Refining a nanobody against a bacterial cupin

The target is a bacterial cupin domain-containing protein: MTYTPHEGPPETELQQTETGKRAAGPGWFVVNAREAPWERLEGGGQATLLEPKQHRFEQLGVNVHVLSPGEPSTKYHGESAQEGFLVISGECTLLVEGAERTLRAWDFFHCPAWTHHAIVGAGDGPCAIVMIGHRPDEEIDYPADPAAASYGAAADPPTNSGREAYADWPESAEVAYQEGWLPQVNRG

The starting nanobody, numbered sequentially along its chain, is: QVQLVESGGGVVQAGGSLRLSCAASGSTGLIKEMAWYRQAPGNVRRLVAAIGTKDGSTNYEDSVRGRFTISRDNAENTVSLQMNSLKPEDTAIYYCNVEYYSDAFQVYVGSWGQGTQVTVSS

In silico complex, binder last:
């Protein structure tokens, strides 16, 4: 067999903005989540903005979400893409296909396509979660779910439209990282 | 993550025309669909016209079909609504809306403009 080399992409520089450091191009980069911009949704928590605005990650979406107790990250939904969720710190409630599970740091939720779910912050402080999704992700449904509805996290009526499903949620805003969202590094 | 600014509303006589425009900014590459909705006094907000960003497909409310035309420029950041043969029942606040993918939350959501008043006098 003959070796076939592949060219790697160049490094993309981070650009400092009012809310954090954000890559502007399609190449590779490293950013600390505490230095990235975040998107805040009042009542629905906040999540990192890691992807360049004009150069989405092509195969995997990856974000860090932080939820206060009672905050849902999304409406209850299922989608054509596989997802994975790793809890980094704190506690959350997973609502999934009629079941309810308490998740805590280092619990992993494997979410195959069309698994209907919502994640809601729990416990007495923030919950930090890495959320990973396959791309493309072009089909979604938002069914009714009584448990999710109790958190304001279910569409009524059921729909396949995000515009309709989220019509009752406030619009989000871009914000800088706020201390206390993510665990501190020990200096032991 | 997507901000919208409408313009072009105003007062016009029945049978007249108006052109509404909406400029999108922010993460505009994630927009799946752009639309105009309207809300008449005492009524709920309803779809008027929509245009898909992938294939340019359009959808119109029956009462405006043949009179209104939604279009999107080649830069893909502006949507317009050409409103011809206006009737008094077209009087409403017109809202620009986009459906876009939120990378942060990894779901499709909507974003709304502030609205622009259209008043059609008989």
């Amino acid at each position: 067999m003959t070796y076939t080399p592949h060219e790697g992409p160049p490094e993309t520089e981070l650009q400092q903005t009012e809310t954090g450091k954000r890559a502007a191009g399609p190449g590779w980069f490293v950013v600390n989540a505490r230095e990235a911009p975040w998107e805040r949704l009042e009542g629905g928590g906040q999540a990192t903005l890691l992807e360049p605005k004009q150069h989405r990650f092509e195969q995997l979406g990856v974000n860090v979400h932080v939820l206060s107790p009672g905050e849902p990250s999304t409406k209850y939904h299922g989608e054509s893409a596989q997802e994975g969720f790793l809890v980094i710190s704190g506690e959350c409630t997973l609502l999934v296909e009629g079941a309810e599970r308490t998740l805590r740091a280092w619990d992993f939720f494997h979410c195959p396509a069309w698994t209907h779910h919502a994640i809601v912050g729990a416990g007495d402080g923030p919950c930090a979660i890495v959320m990973i999704g396959h791309r493309p992700d072009e089909e979604i449904d938002y069914p009714a779910d009584p448990a999710a509805a109790s958190y304001g996290a279910a569409a009524d009526p059921p729909t396949n439209s995000g515009r309709e499903a989220y019509a009752d949620w406030p619009e989000s805003a871009e914000v800088a990282y706020q201390e206390g969202w993510l665990p501190q590094v020990n200096r032991g | 993550q997507v901000q919208l600014v409408e313009s072009g509303g105003g007062v016009v006589q029945a049978g007249g025309s108006l052109r509404l425009s909406c400029a999108a900014s922010g993460s505009t590459g994630l927009i799946k669909e752009m639309a105009w909705y309207r809300q008449a006094p005492g009524n709920v907000r309803r779809l008027v016209a929509a245009i898909g960003t992938k294939d340019g497909s359009t959808n119109y409310e029956d009462s405006v079909r043949g009179r209104f035309t939604i279009s999107r420029d080649n830069a893909e950041n502006t949507v317009s609504l050409q409103m011809n043969s206006l009737k008094p029942e077209d009087t409403a606040i017109y809202y620009c809306n986009v459906e876009y993918y939120s990378d942060a939350f990894q779901v499709y959501v909507g974003s709304w403009g502030q609205g622009t008043q259209v008043t059609v006098s008989s």

Every structure here is a prediction, and every statement about binding is inferred from those structures, with nothing measured.

What does G29S do in the binder's CDR1, where the glycine only grazes target Q54? Predicted affinity is essentially unchanged. Serine brushes target K53 instead, trading one faint contact for another, and the start remains the working design.

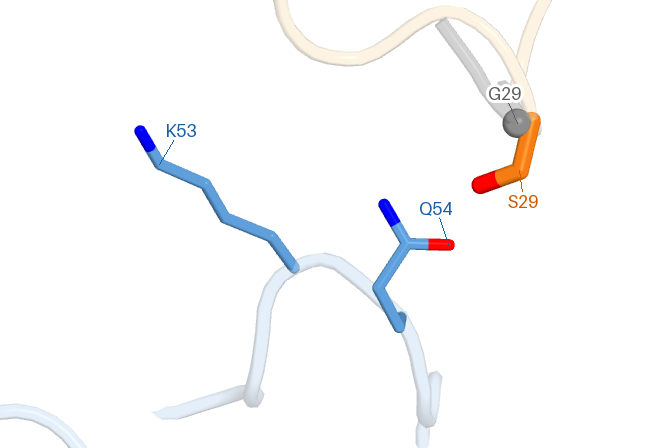
G29S beside target K53 and Q54, with the old side chain in gray, the new one in orange and target residues in blue. The close-ups each come from a single predicted structure, whose polar contacts are dashed; some don't hold up in repeat predictions, and the text doesn't count them.

How does S102N fare in CDR3, where the serine makes light contact with target E39? This variant ranks higher and becomes the working design. Asparagine hydrogen-bonds to E39, probably because its longer side chain brings a donor within reach of the carboxylate.

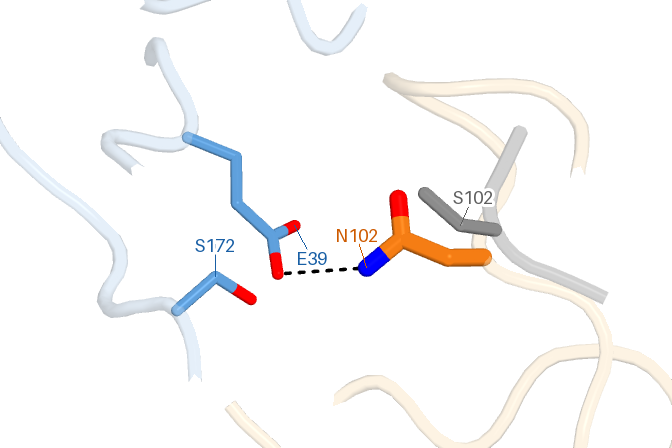
S102N with target E39 and S172.

What about Y101H, replacing a CDR3 tyrosine that rests against target R56 and D137 and hydrogen-bonds to the latter? Predicted affinity is lower, so tyrosine stays. Histidine hydrogen-bonds to both residues but loses the packing, suggesting that the larger ring matters. Binder E99 also loses its salt bridge to target R163.

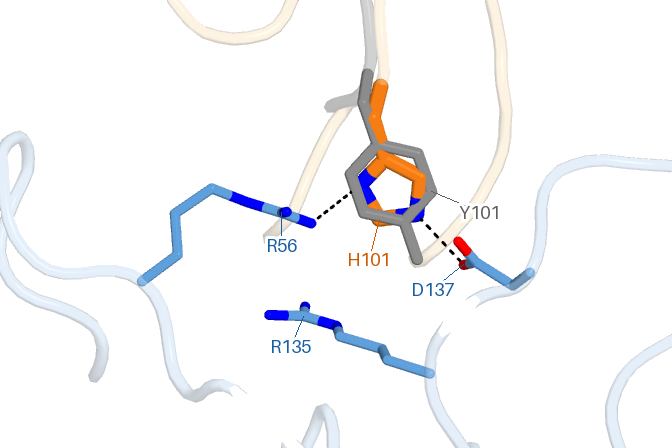
Y101H with target R56, R135 and D137.

What happens with D103L, when this CDR3 aspartate forms a salt bridge with target R56 but also sits against the like-charged target E51? The change is predicted to stabilize the complex and joins the working design. Leucine lies against both residues, and binder G26 and S27 gain hydrogen bonds to target Q54 and K53. Relieving the repulsion while adding nonpolar contact seems to outweigh the lost salt bridge.

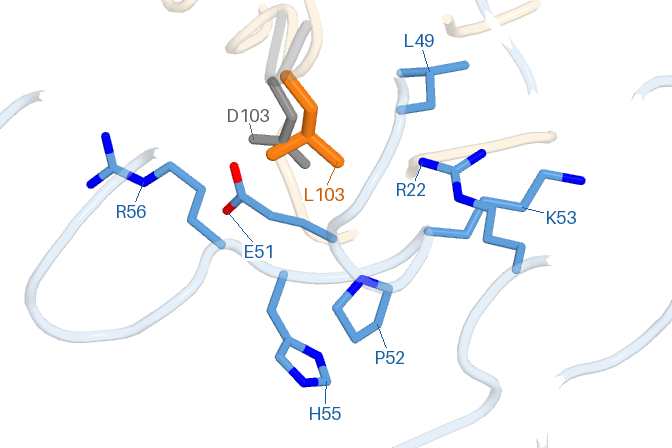
D103L among target residues including L49, E51 and R56.

Where does Y108R lead, given that this CDR3 tyrosine only skims target R56, E138, G162, R163 and Y166? It ranks lower and is dropped. Arginine forms a salt bridge with target E138, but binder Y101 loses its hold on target D137. The new charge pair apparently cannot make up for the missing ring.

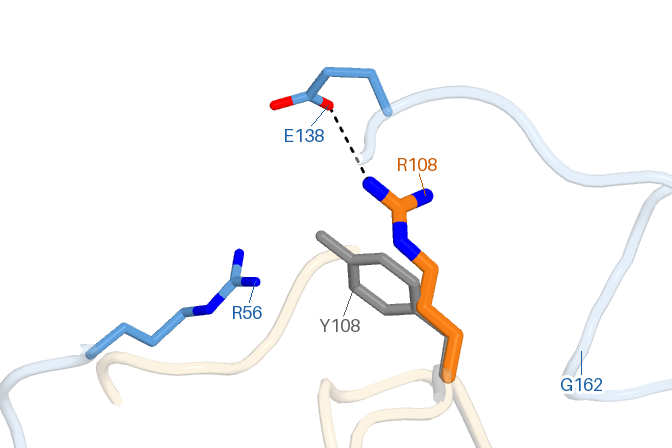
Y108R with target R56, E138 and G162.

Does E33D matter, shortening a CDR1 acid that pairs with target R163? The ranking hardly moves, and the working design keeps glutamate. Aspartate makes the same salt bridge, so either length seems to serve.

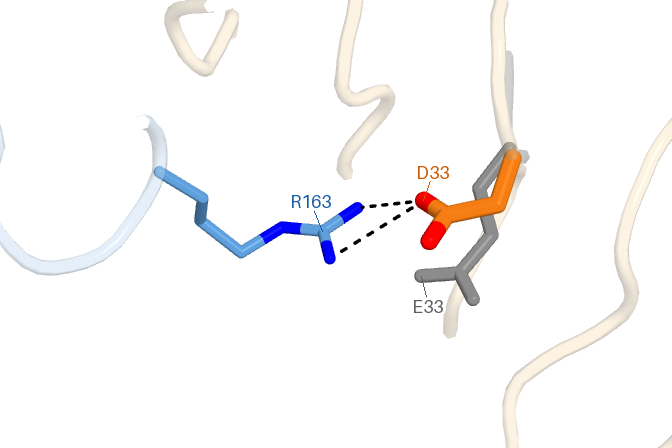
E33D with target R163.

How does Y108L compare, with a nonpolar side chain replacing that lightly touching tyrosine? Predicted affinity is far lower, and tyrosine is retained. Leucine still grazes target G162, R163 and Y166, but binder Y101 again loses its packing against target D137. Both replacements suggest that Y108 supports the shape of CDR3, although its own faint contacts do not explain so large a loss.

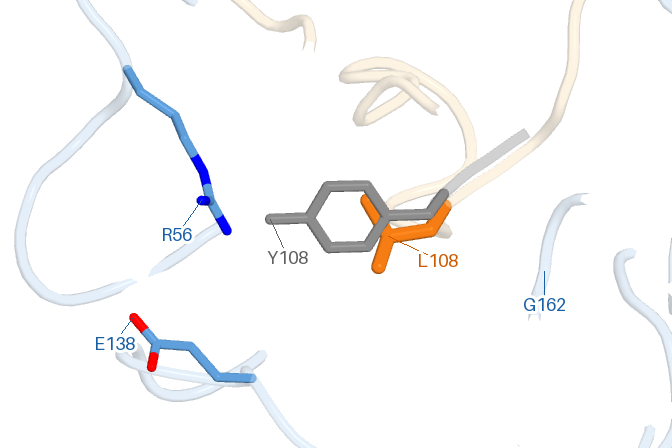
Y108L with target R56, E138 and G162.

What comes of V98Q, at a CDR3 valine that only brushes target R163? The variant ranks about level and is not carried forward. Glutamine finds no lasting partner. Binder Y37 gains contact with target E164 while G26 and S27 lose theirs, shifts that may offset each other.

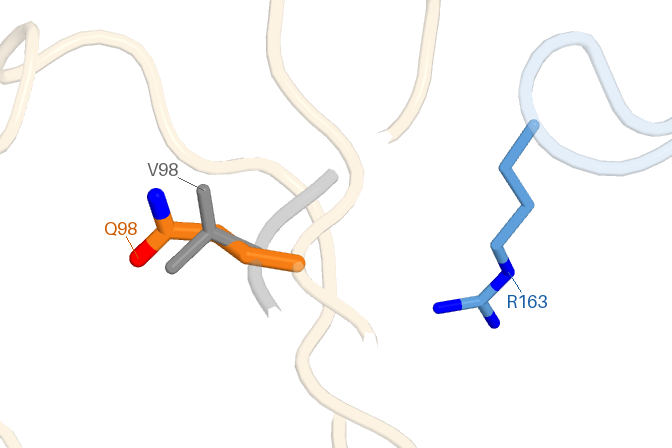
V98Q with target R163.

And N102G, which removes the side chain that hydrogen-bonds to target E39? It ranks far lower, so asparagine stays. The prediction gives no reliable binding arrangement, leaving no contacts to interpret. Glycine may cost both a polar contact and some loop rigidity.

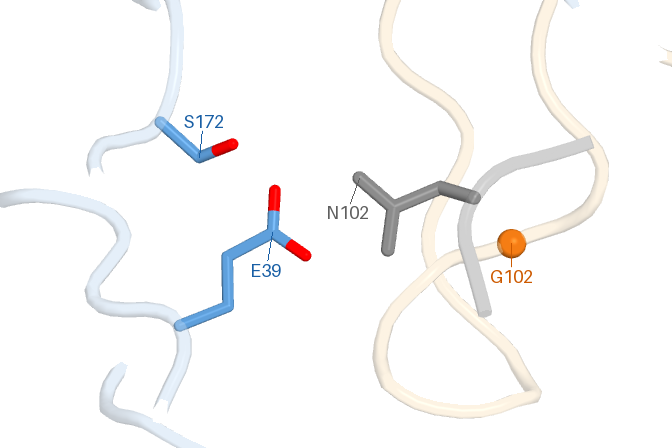
N102G with target E39 and S172.

What is the effect of L30V, at a CDR1 leucine that leans on target H55 and R56? Predicted affinity stays about the same, and leucine is kept. The shorter valine makes no consistent contact, and neighbouring binder residues lose bonds to target K53 and Q54, so these contacts appear to contribute little.

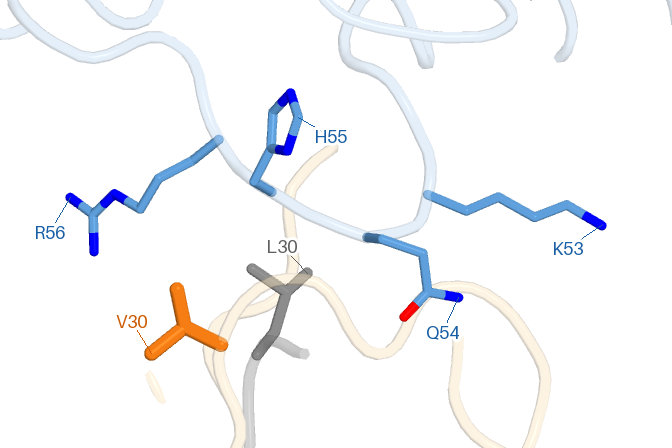
L30V with target K53, Q54, H55 and R56.

How does E99W turn out, when this CDR3 glutamate lies against target R163 and hydrogen-bonds to its backbone? The change is predicted to destabilize the complex severely and is discarded. Tryptophan touches target G162 and R163, but the hydrogen bond is gone. Backbone NH groups near the start of a helix favor an acceptor, which tryptophan probably cannot supply.

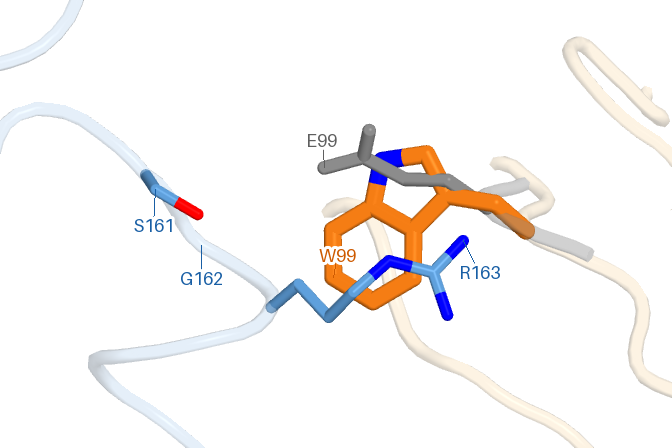
E99W with target S161, G162 and R163.

What follows from S111R, at a CDR3 serine now in slight contact with target E171? The ranking is much the same, and serine remains. Arginine forms a salt bridge with E171, while binder N102 switches its hydrogen bond from target E39 to S172. Competition from water may leave the new ion pair worth little.

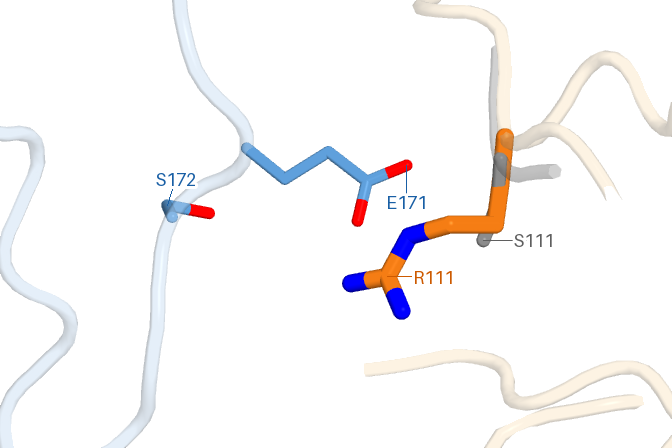
S111R with target E171 and S172.

What does G26F bring to CDR1, where the glycine's backbone hydrogen-bonds to target Q54? Predicted affinity shows no real change, and the working design keeps glycine. The ring finds no stable contact, and CDR1 loses backbone bonds to Q54, again suggesting that these are dispensable.

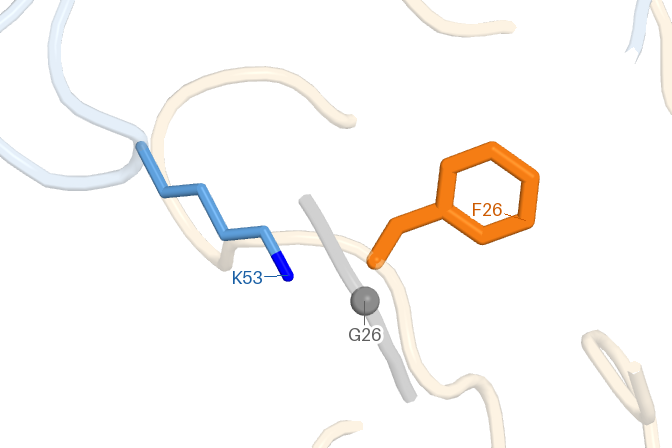
G26F with target K53.

How does L103E behave, replacing the leucine that sits against target E51 and R56? Predicted affinity is much lower, so leucine stays. Glutamate reaches target R22 for a salt bridge but puts negative charge back beside E51. Both acids rank below leucine despite pairing with an arginine, which points to repulsion and lost nonpolar contact.

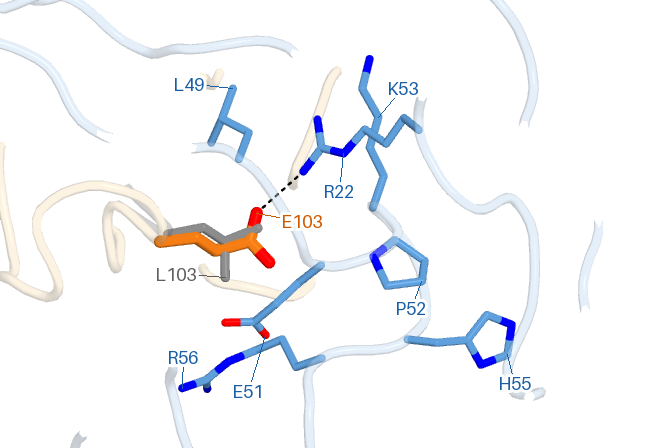
L103E among target residues including R22, E51 and R56.

What about G29F, at a glycine whose backbone now hydrogen-bonds to target Q54? This variant ranks higher and becomes the working design. Phenylalanine lies along target Q54, H55 and R56, and binder L103 gains contact with target L49. The broad ring probably covers a stretch of loop that glycine and serine are too small to span.

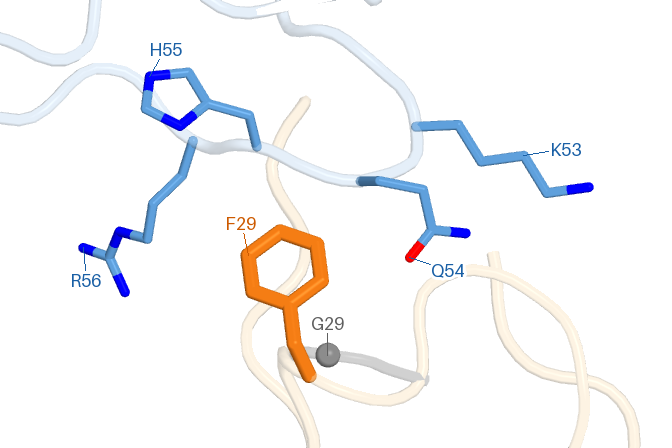
G29F with target K53, Q54, H55 and R56.

Does E99D make a difference, shortening the glutamate that now hydrogen-bonds to the backbone of target G162 and R163? Predicted affinity is lower, and glutamate is kept. Aspartate holds on to R163 but loses the bond to G162. Together with the tryptophan result, this suggests that the site needs an acceptor with enough reach.

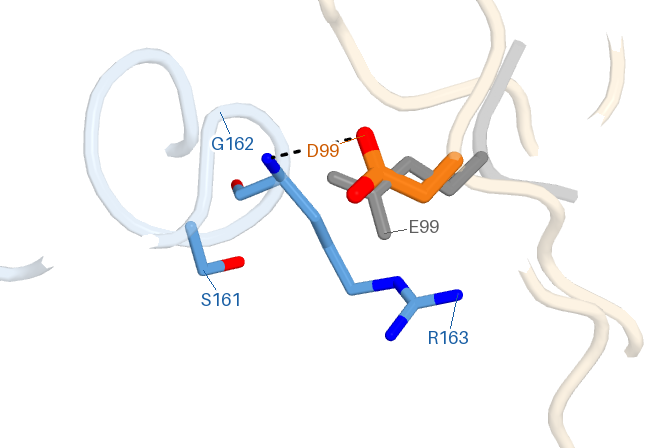
E99D with target S161, G162 and R163.

The best design overall carries S102N, D103L and G29F, ranks far higher than the start and has a confidently predicted interface: QVQLVESGGGVVQAGGSLRLSCAASGSTFLIKEMAWYRQAPGNVRRLVAAIGTKDGSTNYEDSVRGRFTISRDNAENTVSLQMNSLKPEDTAIYYCNVEYYNLAFQVYVGSWGQGTQVTVSS

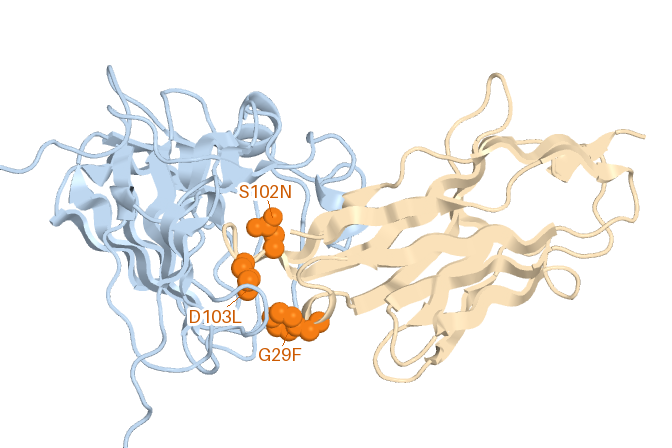
The final complex, with the target in pale blue, the binder in pale orange and the changed side chains as orange spheres.

The predictions favor an interface carried mainly by CDR3. At binder position 99, they prefer glutamate reaching the backbone of target G162 and R163, with an acid at binder position 33 pairing with R163's side chain. They favor tyrosine at binder positions 101 and 108, the first against target R56 and D137 and the second perhaps supporting the loop. Binder position 102 does best with asparagine, bonding to target E39 or S172, and 103 with the uncharged leucine against target L49, E51 and R56. In CDR1, a large ring at position 29 suits the target's Q54 to R56 loop.

Binder A104 and F105 lie against the target strands around E39 and A47, and binder V107 and V109 against target Y166, though no variant tests them. The predictions argue against an acid beside target E51, glycine at binder position 102, a shorter or bulky side chain at 99, and replacing either tyrosine with the residues tried. A new salt bridge alone is no reason to expect higher affinity, since those made from binder positions 103, 108 and 111 bring no predicted gain.